Notes on a nanobody against a bacterial beta-hydroxyacyl-ACP dehydratase

The surface covered here is mostly greasy, with polar groups at its edges. Helices supply alanine, leucine and isoleucine alongside lysine and asparagine, neighboring strands add valine and more isoleucine, and a loop presents a phenylalanine next to a tyrosine. It belongs to beta-hydroxyacyl-ACP dehydratase from Planctomycetes bacterium DG_23, an enzyme of fatty acid synthesis. The binder is a nanobody. Structures and outcomes alike were computed, not measured: how each sequence change fared was inferred from a structure prediction model's own rating of the interface. Whether any of these designs really binds is unknown.

Target sequence: MRFNLIDRITDIEKGSRITAIKGLSLAEEYLADHFPDNPVMPGVLMLEALVQAGAYLVRASKDFSPSVVIMTEARNVKYGHFIAPGDQLQIEVTLLNLEGDKARCRGRGILSGQTVVSAGFVLSLISLEDKNPFYRKNDQAIREAAKENFILLGGQKLLEGSEP

Starting nanobody: EVQLVESGGGLVQPGGSLRLSCTTSTSIKKPLLGGWYRQAPGKQRELVASIFSRRLKLYADSMKGRFTISRDNARNTVFLEMNNLTTEDTAVYYCNALVMAKGSLFKTYWGQGTQVTVSS

Computed backbone of the complex, before any changes:
Amino acid sequence: MRFNLIDRITDIEKGSRITAIKGLSLAEEYLADHFPDNPVMPGVLMLEALVQAGAYLVRASKDFSPSVVIMTEARNVKYGHFIAPGDQLQIEVTLLNLEGDKARCRGRGILSGQTVVSAGFVLSLISLEDKNPFYRKNDQAIREAAKENFILLGGQKLLEGSEP
Amino acid sequence: EVQLVESGGGLVQPGGSLRLSCTTSTSIKKPLLGGWYRQAPGKQRELVASIFSRRLKLYADSMKGRFTISRDNARNTVFLEMNNLTTEDTAVYYCNALVMAKGSLFKTYWGQGTQVTVSS
Repeated sequence: MRFNLIDRITDIEKGSRITAIKGLSLAEEYLADHFPDNPVMPGVLMLEALVQAGAYLVRASKDFSPSVVIMTEARNVKYGHFIAPGDQLQIEVTLLNLEGDKARCRGRGILSGQTVVSAGFVLSLISLEDKNPFYRKNDQAIREAAKENFILLGGQKLLEGSEP
Repeated sequence: EVQLVESGGGLVQPGGSLRLSCTTSTSIKKPLLGGWYRQAPGKQRELVASIFSRRLKLYADSMKGRFTISRDNARNTVFLEMNNLTTEDTAVYYCNALVMAKGSLFKTYWGQGTQVTVSS
């Protein structure tokens, strides 16, 4: 994905759940391509927002040790309402199971108290070096970039502030 | 089936420039990772540059500032711009791509290689 869809992480509990927000703006390139006269966020991008939030939860739950984190399955994807410019999508993802190289997640997006997107999905954790030894430095770069983005989105401060 | 087609190699004088191109032969999904590697005679194949996204590129230390990797998704092409070449850059250059195959499997593909020769 060329776009970071998450604007801010609002809460996180390692091994359990994450919440985040995505504001929709008129300047976003995908709106101009999808519905130029009446721009709405496409359903596939709403799902991607859930997946990105889930990936941050998984990464934080494994102390940012994973390299590539990518959705490999999606199930029961449901869309309720279109999201328009000016709207703010509230994202909630729950980690149901994290074993080995797979994480099972359930996510939903909420607008004004109403669920407008929901899905179950599986995130696969992939070591590129395991596929080809030439990729070891790529793994390192991906891990570092993911941690930097998590910090920029406010996630690290939430982890530190949640300790009694 | 994915095939990688390389072009742009050849003979160049020291201080010169070349642009290598690597085009995927099919309209399959965009590669997860694209890259250029090289192998000089008697040496091991080594990373030159790789691209994960426009904002996440990796270069071998000796290539920083001289080489630029980029990707044109519309043409399924990965480019390597090589500037200020020296004789130590003489090698066969191989294109590499990591592609998600059917069933969420990842496969690595290599090109045939293109010769770059830097000589007076």

Numbering simply counts along each chain, not by an antibody scheme. In the starting model, binder residues Leu33, Asn96 and Leu98 met target Tyr135, while Tyr37, Arg45 and Trp110 of the framework lay against target Phe134. From the second binding loop (CDR2), Phe52 and Leu56 reached the greasy helix and strand residues, and Leu58 covered target Lys137 and Asn138. Phe106, in the third loop (CDR3), covered target Ile70 and Ile126.

The first design carried the replacement Asn96→Arg, in CDR3. Its predicted effect was strongly negative, and the starting design remained the running best. Asn96 had hydrogen-bonded to target Tyr135 and lain against it. The model could not place the arginine version reliably, so its new contacts can't be read. Arginine's extra length and charge may have been hard to fit where a small polar side chain had sat.

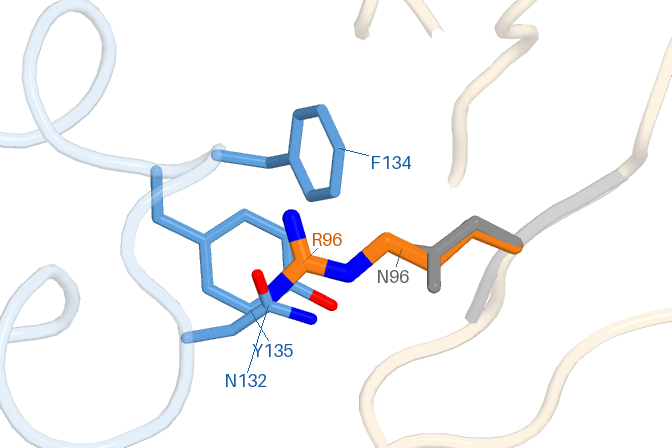
Close-up of Asn96→Arg laid onto the earlier design's pose, with the old side chain gray, the new one orange, and target residues Asn132, Phe134 and Tyr135 blue. Dashes in these pictures mark polar contacts in a single prediction; only those that persist from model to model count as bonds in the text.

Next came Leu98→Ile, also in CDR3. Computed binding went down by a wide margin, and the replacement was dropped. Leu98 had rested on target Tyr135; the isoleucine version had no dependable placement. Both side chains are greasy and equal in size, so the difference probably lies in shape, isoleucine being branched closer to the backbone.

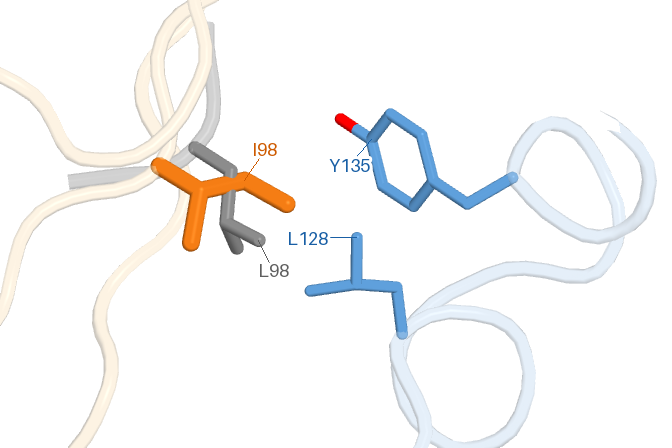
Close-up of Leu98→Ile, with target residues Leu128 and Tyr135.

Leu33→Gln moved to CDR1. The predicted effect was negative, and large. Leu33 had packed against target Tyr135 and Asn138, but no trustworthy arrangement emerged for glutamine. A likely reason is that glutamine, though similar in length, is polar and gives up greasy contact. The starting design stood.

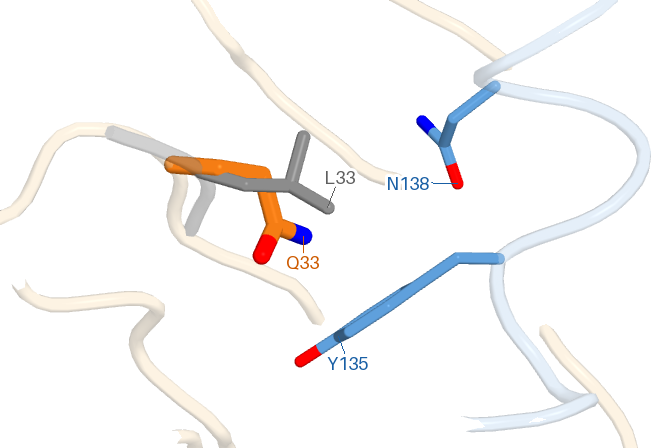
Close-up of Leu33→Gln laid onto the earlier design's pose, with target residues Tyr135 and Asn138.

At the same position, Leu33→Thr was tried on the unchanged running best. Computed binding again fell far. The same leucine contacts with target Tyr135 and Asn138 were at stake, and the threonine model was too uncertain to show what replaced them. Threonine is both smaller and more polar, which would be expected to weaken greasy packing.

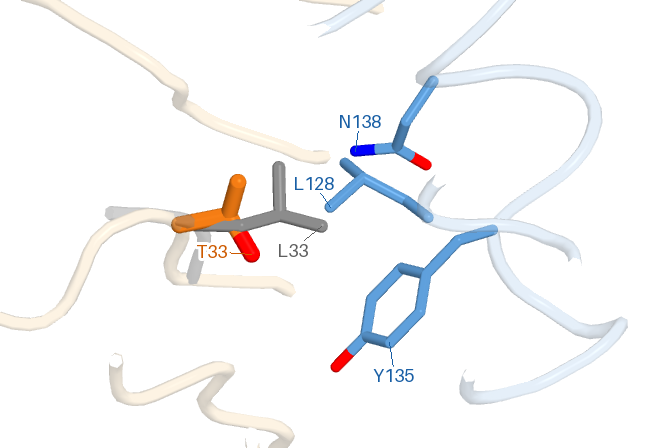
Close-up of Leu33→Thr, with target residues Leu128, Tyr135 and Asn138.

The following design joined Leu33→Val/Phe52→Asn, in CDR1 and CDR2. Its predicted effect was strongly negative, so neither replacement was kept. Leu33 had covered target Tyr135 and Asn138, and Phe52 had covered target Val68 and Ile142. The pair yielded no reliable pose. Valine stays greasy but is shorter, while asparagine swaps an aromatic ring for a polar group; the shares of the two can't be separated.

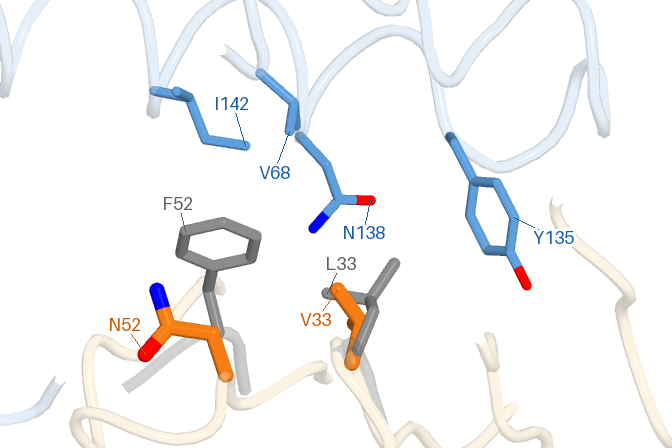
Close-up of Phe52→Asn and Leu33→Val laid onto the earlier design's pose, with target residues Val68, Tyr135, Asn138 and Ile142.

Leu33→Gln/Leu56→Ala was another pair across CDR1 and CDR2. Computed binding dropped heavily. Leu56 had filled a patch formed by target Ala141, Ile142 and Ala145, and alanine offers much less surface there. Since Leu33→Gln had fared about as badly alone, this result says little about position 56 itself, and the uncertain model adds nothing firmer.

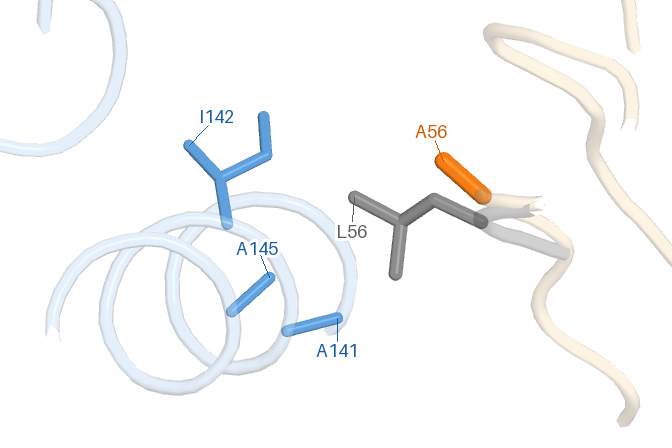
Close-up of Leu56→Ala laid onto the earlier design's pose, with target residues Ala141, Ile142 and Ala145.

Phe106→Ile, in CDR3, was then made on the starting design. Its predicted effect was close to nil, and the running best was left alone. Phe106 had packed on target Ile70 and Ile126. Isoleucine kept Ile126, lost Ile70, and gained a hydrogen bond from its backbone to target Lys131. A smaller greasy side chain seems tolerable here.

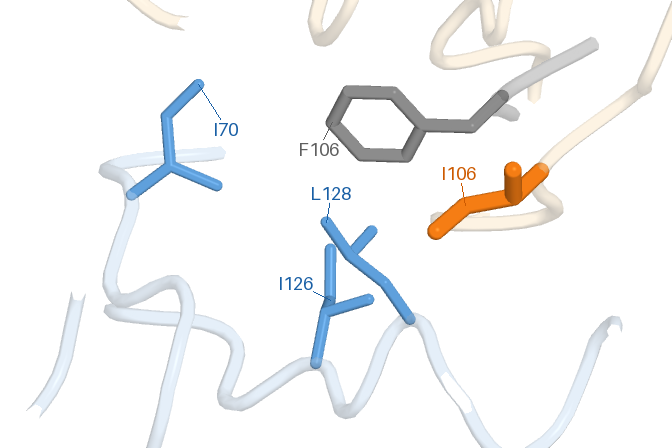
Close-up of Phe106→Ile, with target residues Ile70, Ile126 and Leu128.

Leu58→Ser, near the end of CDR2, was a single replacement. The outcome was a large predicted loss. Leu58 had lain over target Lys137 and Asn138, and the serine version could not be placed with any confidence. Serine is small and polar, so it probably covers these side chains poorly.

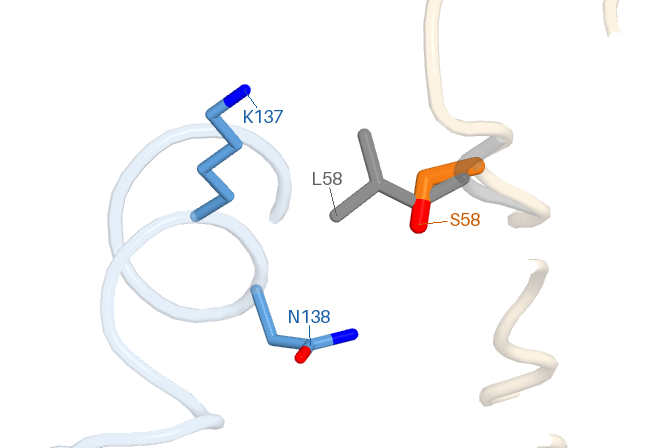
Close-up of Leu58→Ser laid onto the earlier design's pose, with target residues Lys137 and Asn138.

Ala101→Leu lay in CDR3. Computed binding went up clearly, and this design became the running best. Neither alanine nor leucine showed a steady contact with the target, so the contacts don't explain the gain.

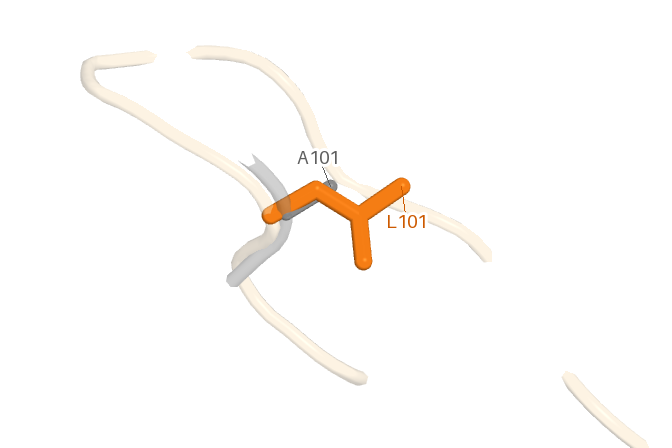
Close-up of Ala101→Leu, with no target residue near enough to be drawn.

With Leu101 in place, Leu56→Phe/Leu58→Arg changed two CDR2 positions. The predicted effect was negative by a wide margin, and Leu101 alone was carried on. Leu56 had packed on target Ala141, Ile142 and Ala145, and Leu58 on target Lys137 and Asn138. The new arrangement was unreliable. Arginine would put a positive charge near Lys137, also positive, which may have hurt; phenylalanine's part is unknown.

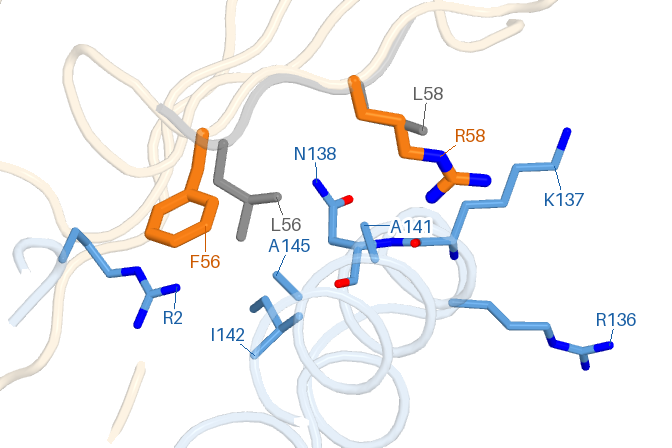
Close-up of Leu56→Phe and Leu58→Arg laid onto the earlier design's pose, with target residues Arg2, Arg136, Lys137, Asn138, Ala141, Ile142 and Ala145.

Ser53→Glu/Leu58→Val also paired two CDR2 positions. Computed binding rose clearly, and both replacements joined Leu101 in the running best. Ser53 had only grazed target Arg2; Glu53 packed on it and formed a salt bridge, opposite charges meeting. Val58 still covered target Lys137 but no longer Asn138. The new salt bridge is a plausible source of the gain, though the pair was never split.

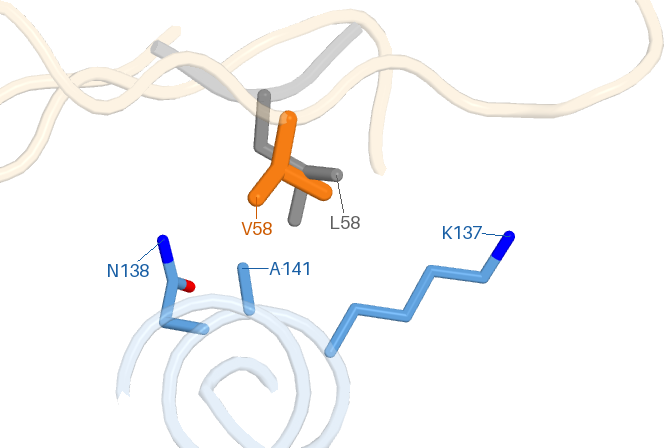
Close-up of Leu58→Val, with target residues Lys137, Asn138 and Ala141.

Arg55→Gly followed, again in CDR2. Its predicted effect was strongly negative, and Arg55 stayed. Arg55 had made no steady target contact, and Gly55 just brushed Arg2. Elsewhere, binder Arg54 gained a salt bridge with target Glu48 and a backbone hydrogen bond with target Arg2, and Tyr37 gained a hydrogen bond to the backbone of target Phe134. But Val58 lost Lys137 and Thr108 lost its hydrogen bond to target Tyr135. Glycine's flexibility may have let the loop shift, though the mixed contacts don't settle it.

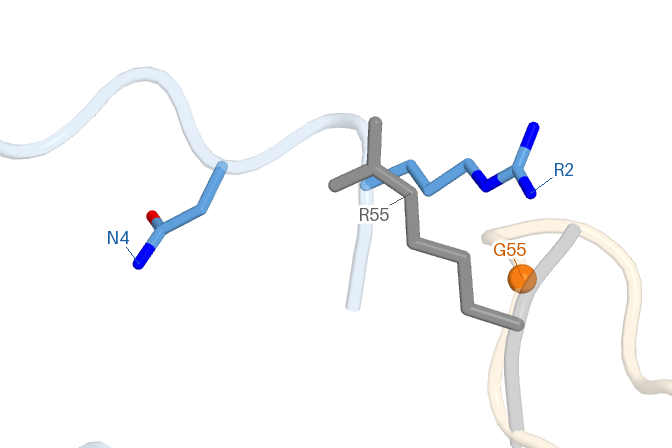
Close-up of Arg55→Gly, with target residues Arg2 and Asn4.

Phe52→His/Leu56→Asp altered two greasy CDR2 side chains. Computed binding fell far, and the running best was unchanged. Phe52 had met target Val68 and Ile142, and Leu56 had met target Ala141, Ile142 and Ala145. No dependable pose was found. Histidine is more polar than phenylalanine and aspartate is charged, so both probably suit a greasy patch badly, in shares unknown.

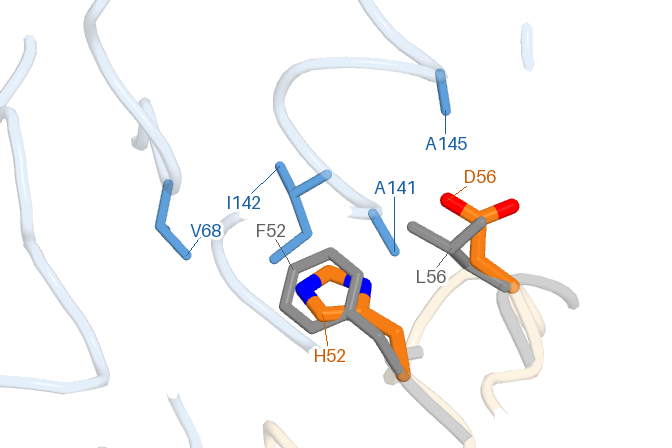
Close-up of Phe52→His and Leu56→Asp laid onto the earlier design's pose, with target residues Val68, Ala141, Ile142 and Ala145.

Val58→Ile returned to the end of CDR2. The predicted effect was negative, and surprisingly large for so small a change. Valine had packed on target Lys137; isoleucine sat on Asn138 and Ala141 instead, and Thr108 lost its hydrogen bond to target Tyr135. The lost contacts may account for some of the drop, but greasiness alone does not predict what works here. Val58 was retained.

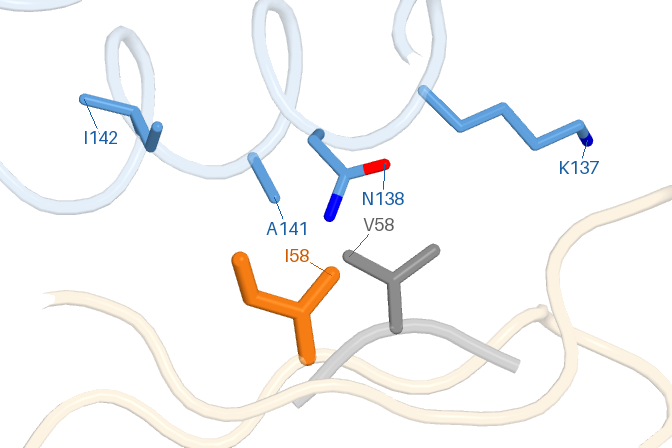
Close-up of Val58→Ile, with target residues Lys137, Asn138, Ala141 and Ile142.

Leu33→Pro/Arg54→Lys combined CDR1 with CDR2. Computed binding went down heavily, and neither replacement was kept. Pro33 touched target Leu128 and Tyr135 but not Asn138. Arg54 had packed on target Met1 and paired with Glu29; Lys54, though also positive, held neither. Farther off, Met100 let go of target Ile70 and Thr108 of Tyr135. The combined losses fit the result, without showing which replacement mattered more.

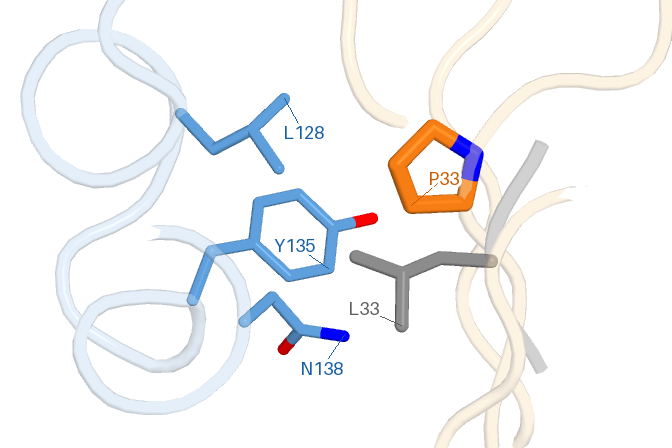
Close-up of Leu33→Pro, with target residues Leu128, Tyr135 and Asn138.

Phe106→Tyr revisited CDR3. The predicted effect was negative, plainly but not drastically, and Phe106 remained. Both side chains packed on target Ile126 and Lys131, while Met100 lost its contact with target Ile70. Tyrosine's added hydroxyl may sit less comfortably beside greasy neighbors.

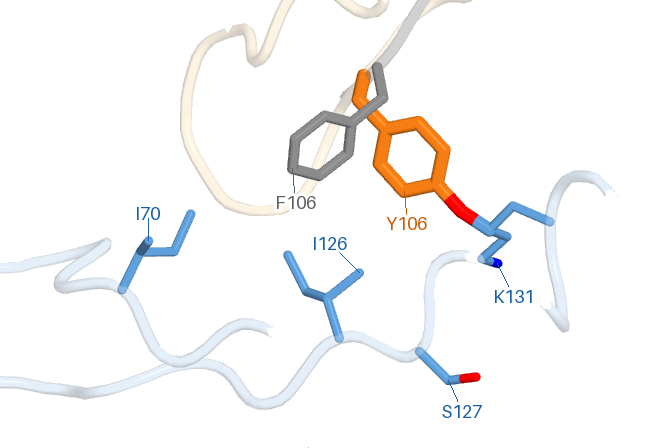
Close-up of Phe106→Tyr, with target residues Ile70, Ile126, Ser127 and Lys131.

Thr108→Glu, also in CDR3, was made on the same running best. Computed binding went up clearly, and Glu108 was carried forward. Threonine had hydrogen-bonded to target Tyr135; glutamate kept that bond, added one to target Asn132 and packed against it. Its greater length and polarity plausibly allow both. Phe52 also gained target Leu128, Val58 regained Asn138, and Tyr37 gained a hydrogen bond to the backbone of Phe134.

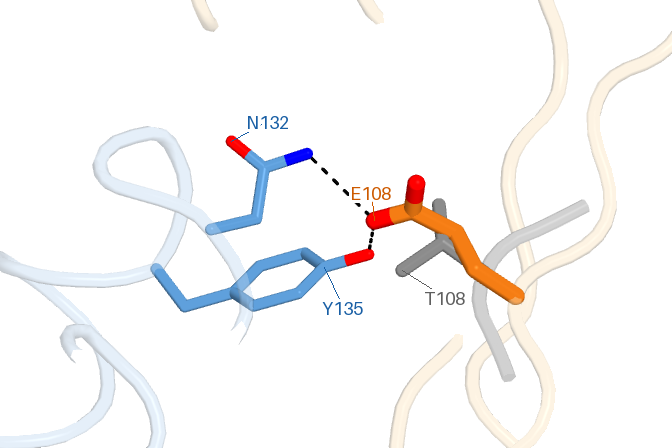
Close-up of Thr108→Glu, with target residues Asn132 and Tyr135.

That design ended as the overall best, with Ala101→Leu, Ser53→Glu, Leu58→Val and Thr108→Glu together. Its predicted improvement over the start is large.

Final nanobody: EVQLVESGGGLVQPGGSLRLSCTTSTSIKKPLLGGWYRQAPGKQRELVASIFERRLKVYADSMKGRFTISRDNARNTVFLEMNNLTTEDTAVYYCNALVMLKGSLFKEYWGQGTQVTVSS

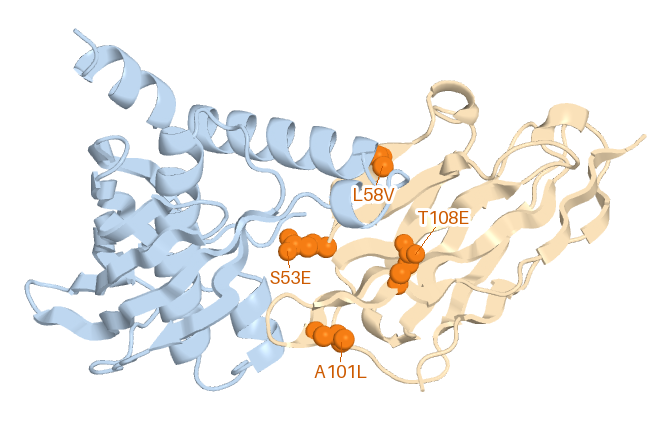
The whole final complex, target pale blue and binder pale orange, with the side chains that differ from the start as orange spheres.

For this target, the predictions favor a greasy core with well-placed polar contacts around it. Position 33 favors leucine: glutamine and threonine each fared badly alone, and valine and proline did so in pairs. Leu98 and Asn96, both against target Tyr135, each lost heavily in the one replacement tried, so shape and size seem to matter there. Phe52 and Leu56 cover the greasy helix and strand residues; polar replacements at either are best avoided, though every test of them came in a pair. Position 58 accepted leucine, and valine alongside Glu53, but not serine or isoleucine, and arginine failed in a pair. Position 106 favors a greasy side chain, with phenylalanine and isoleucine about equal and tyrosine worse. At 108, a longer polar side chain that reaches both Asn132 and Tyr135 is favored. An acid at 53 may help by facing target Arg2, but that salt bridge is not among the final model's confident contacts. Arg55 is better left alone, and Leu101 is worth keeping even though its benefit is unexplained.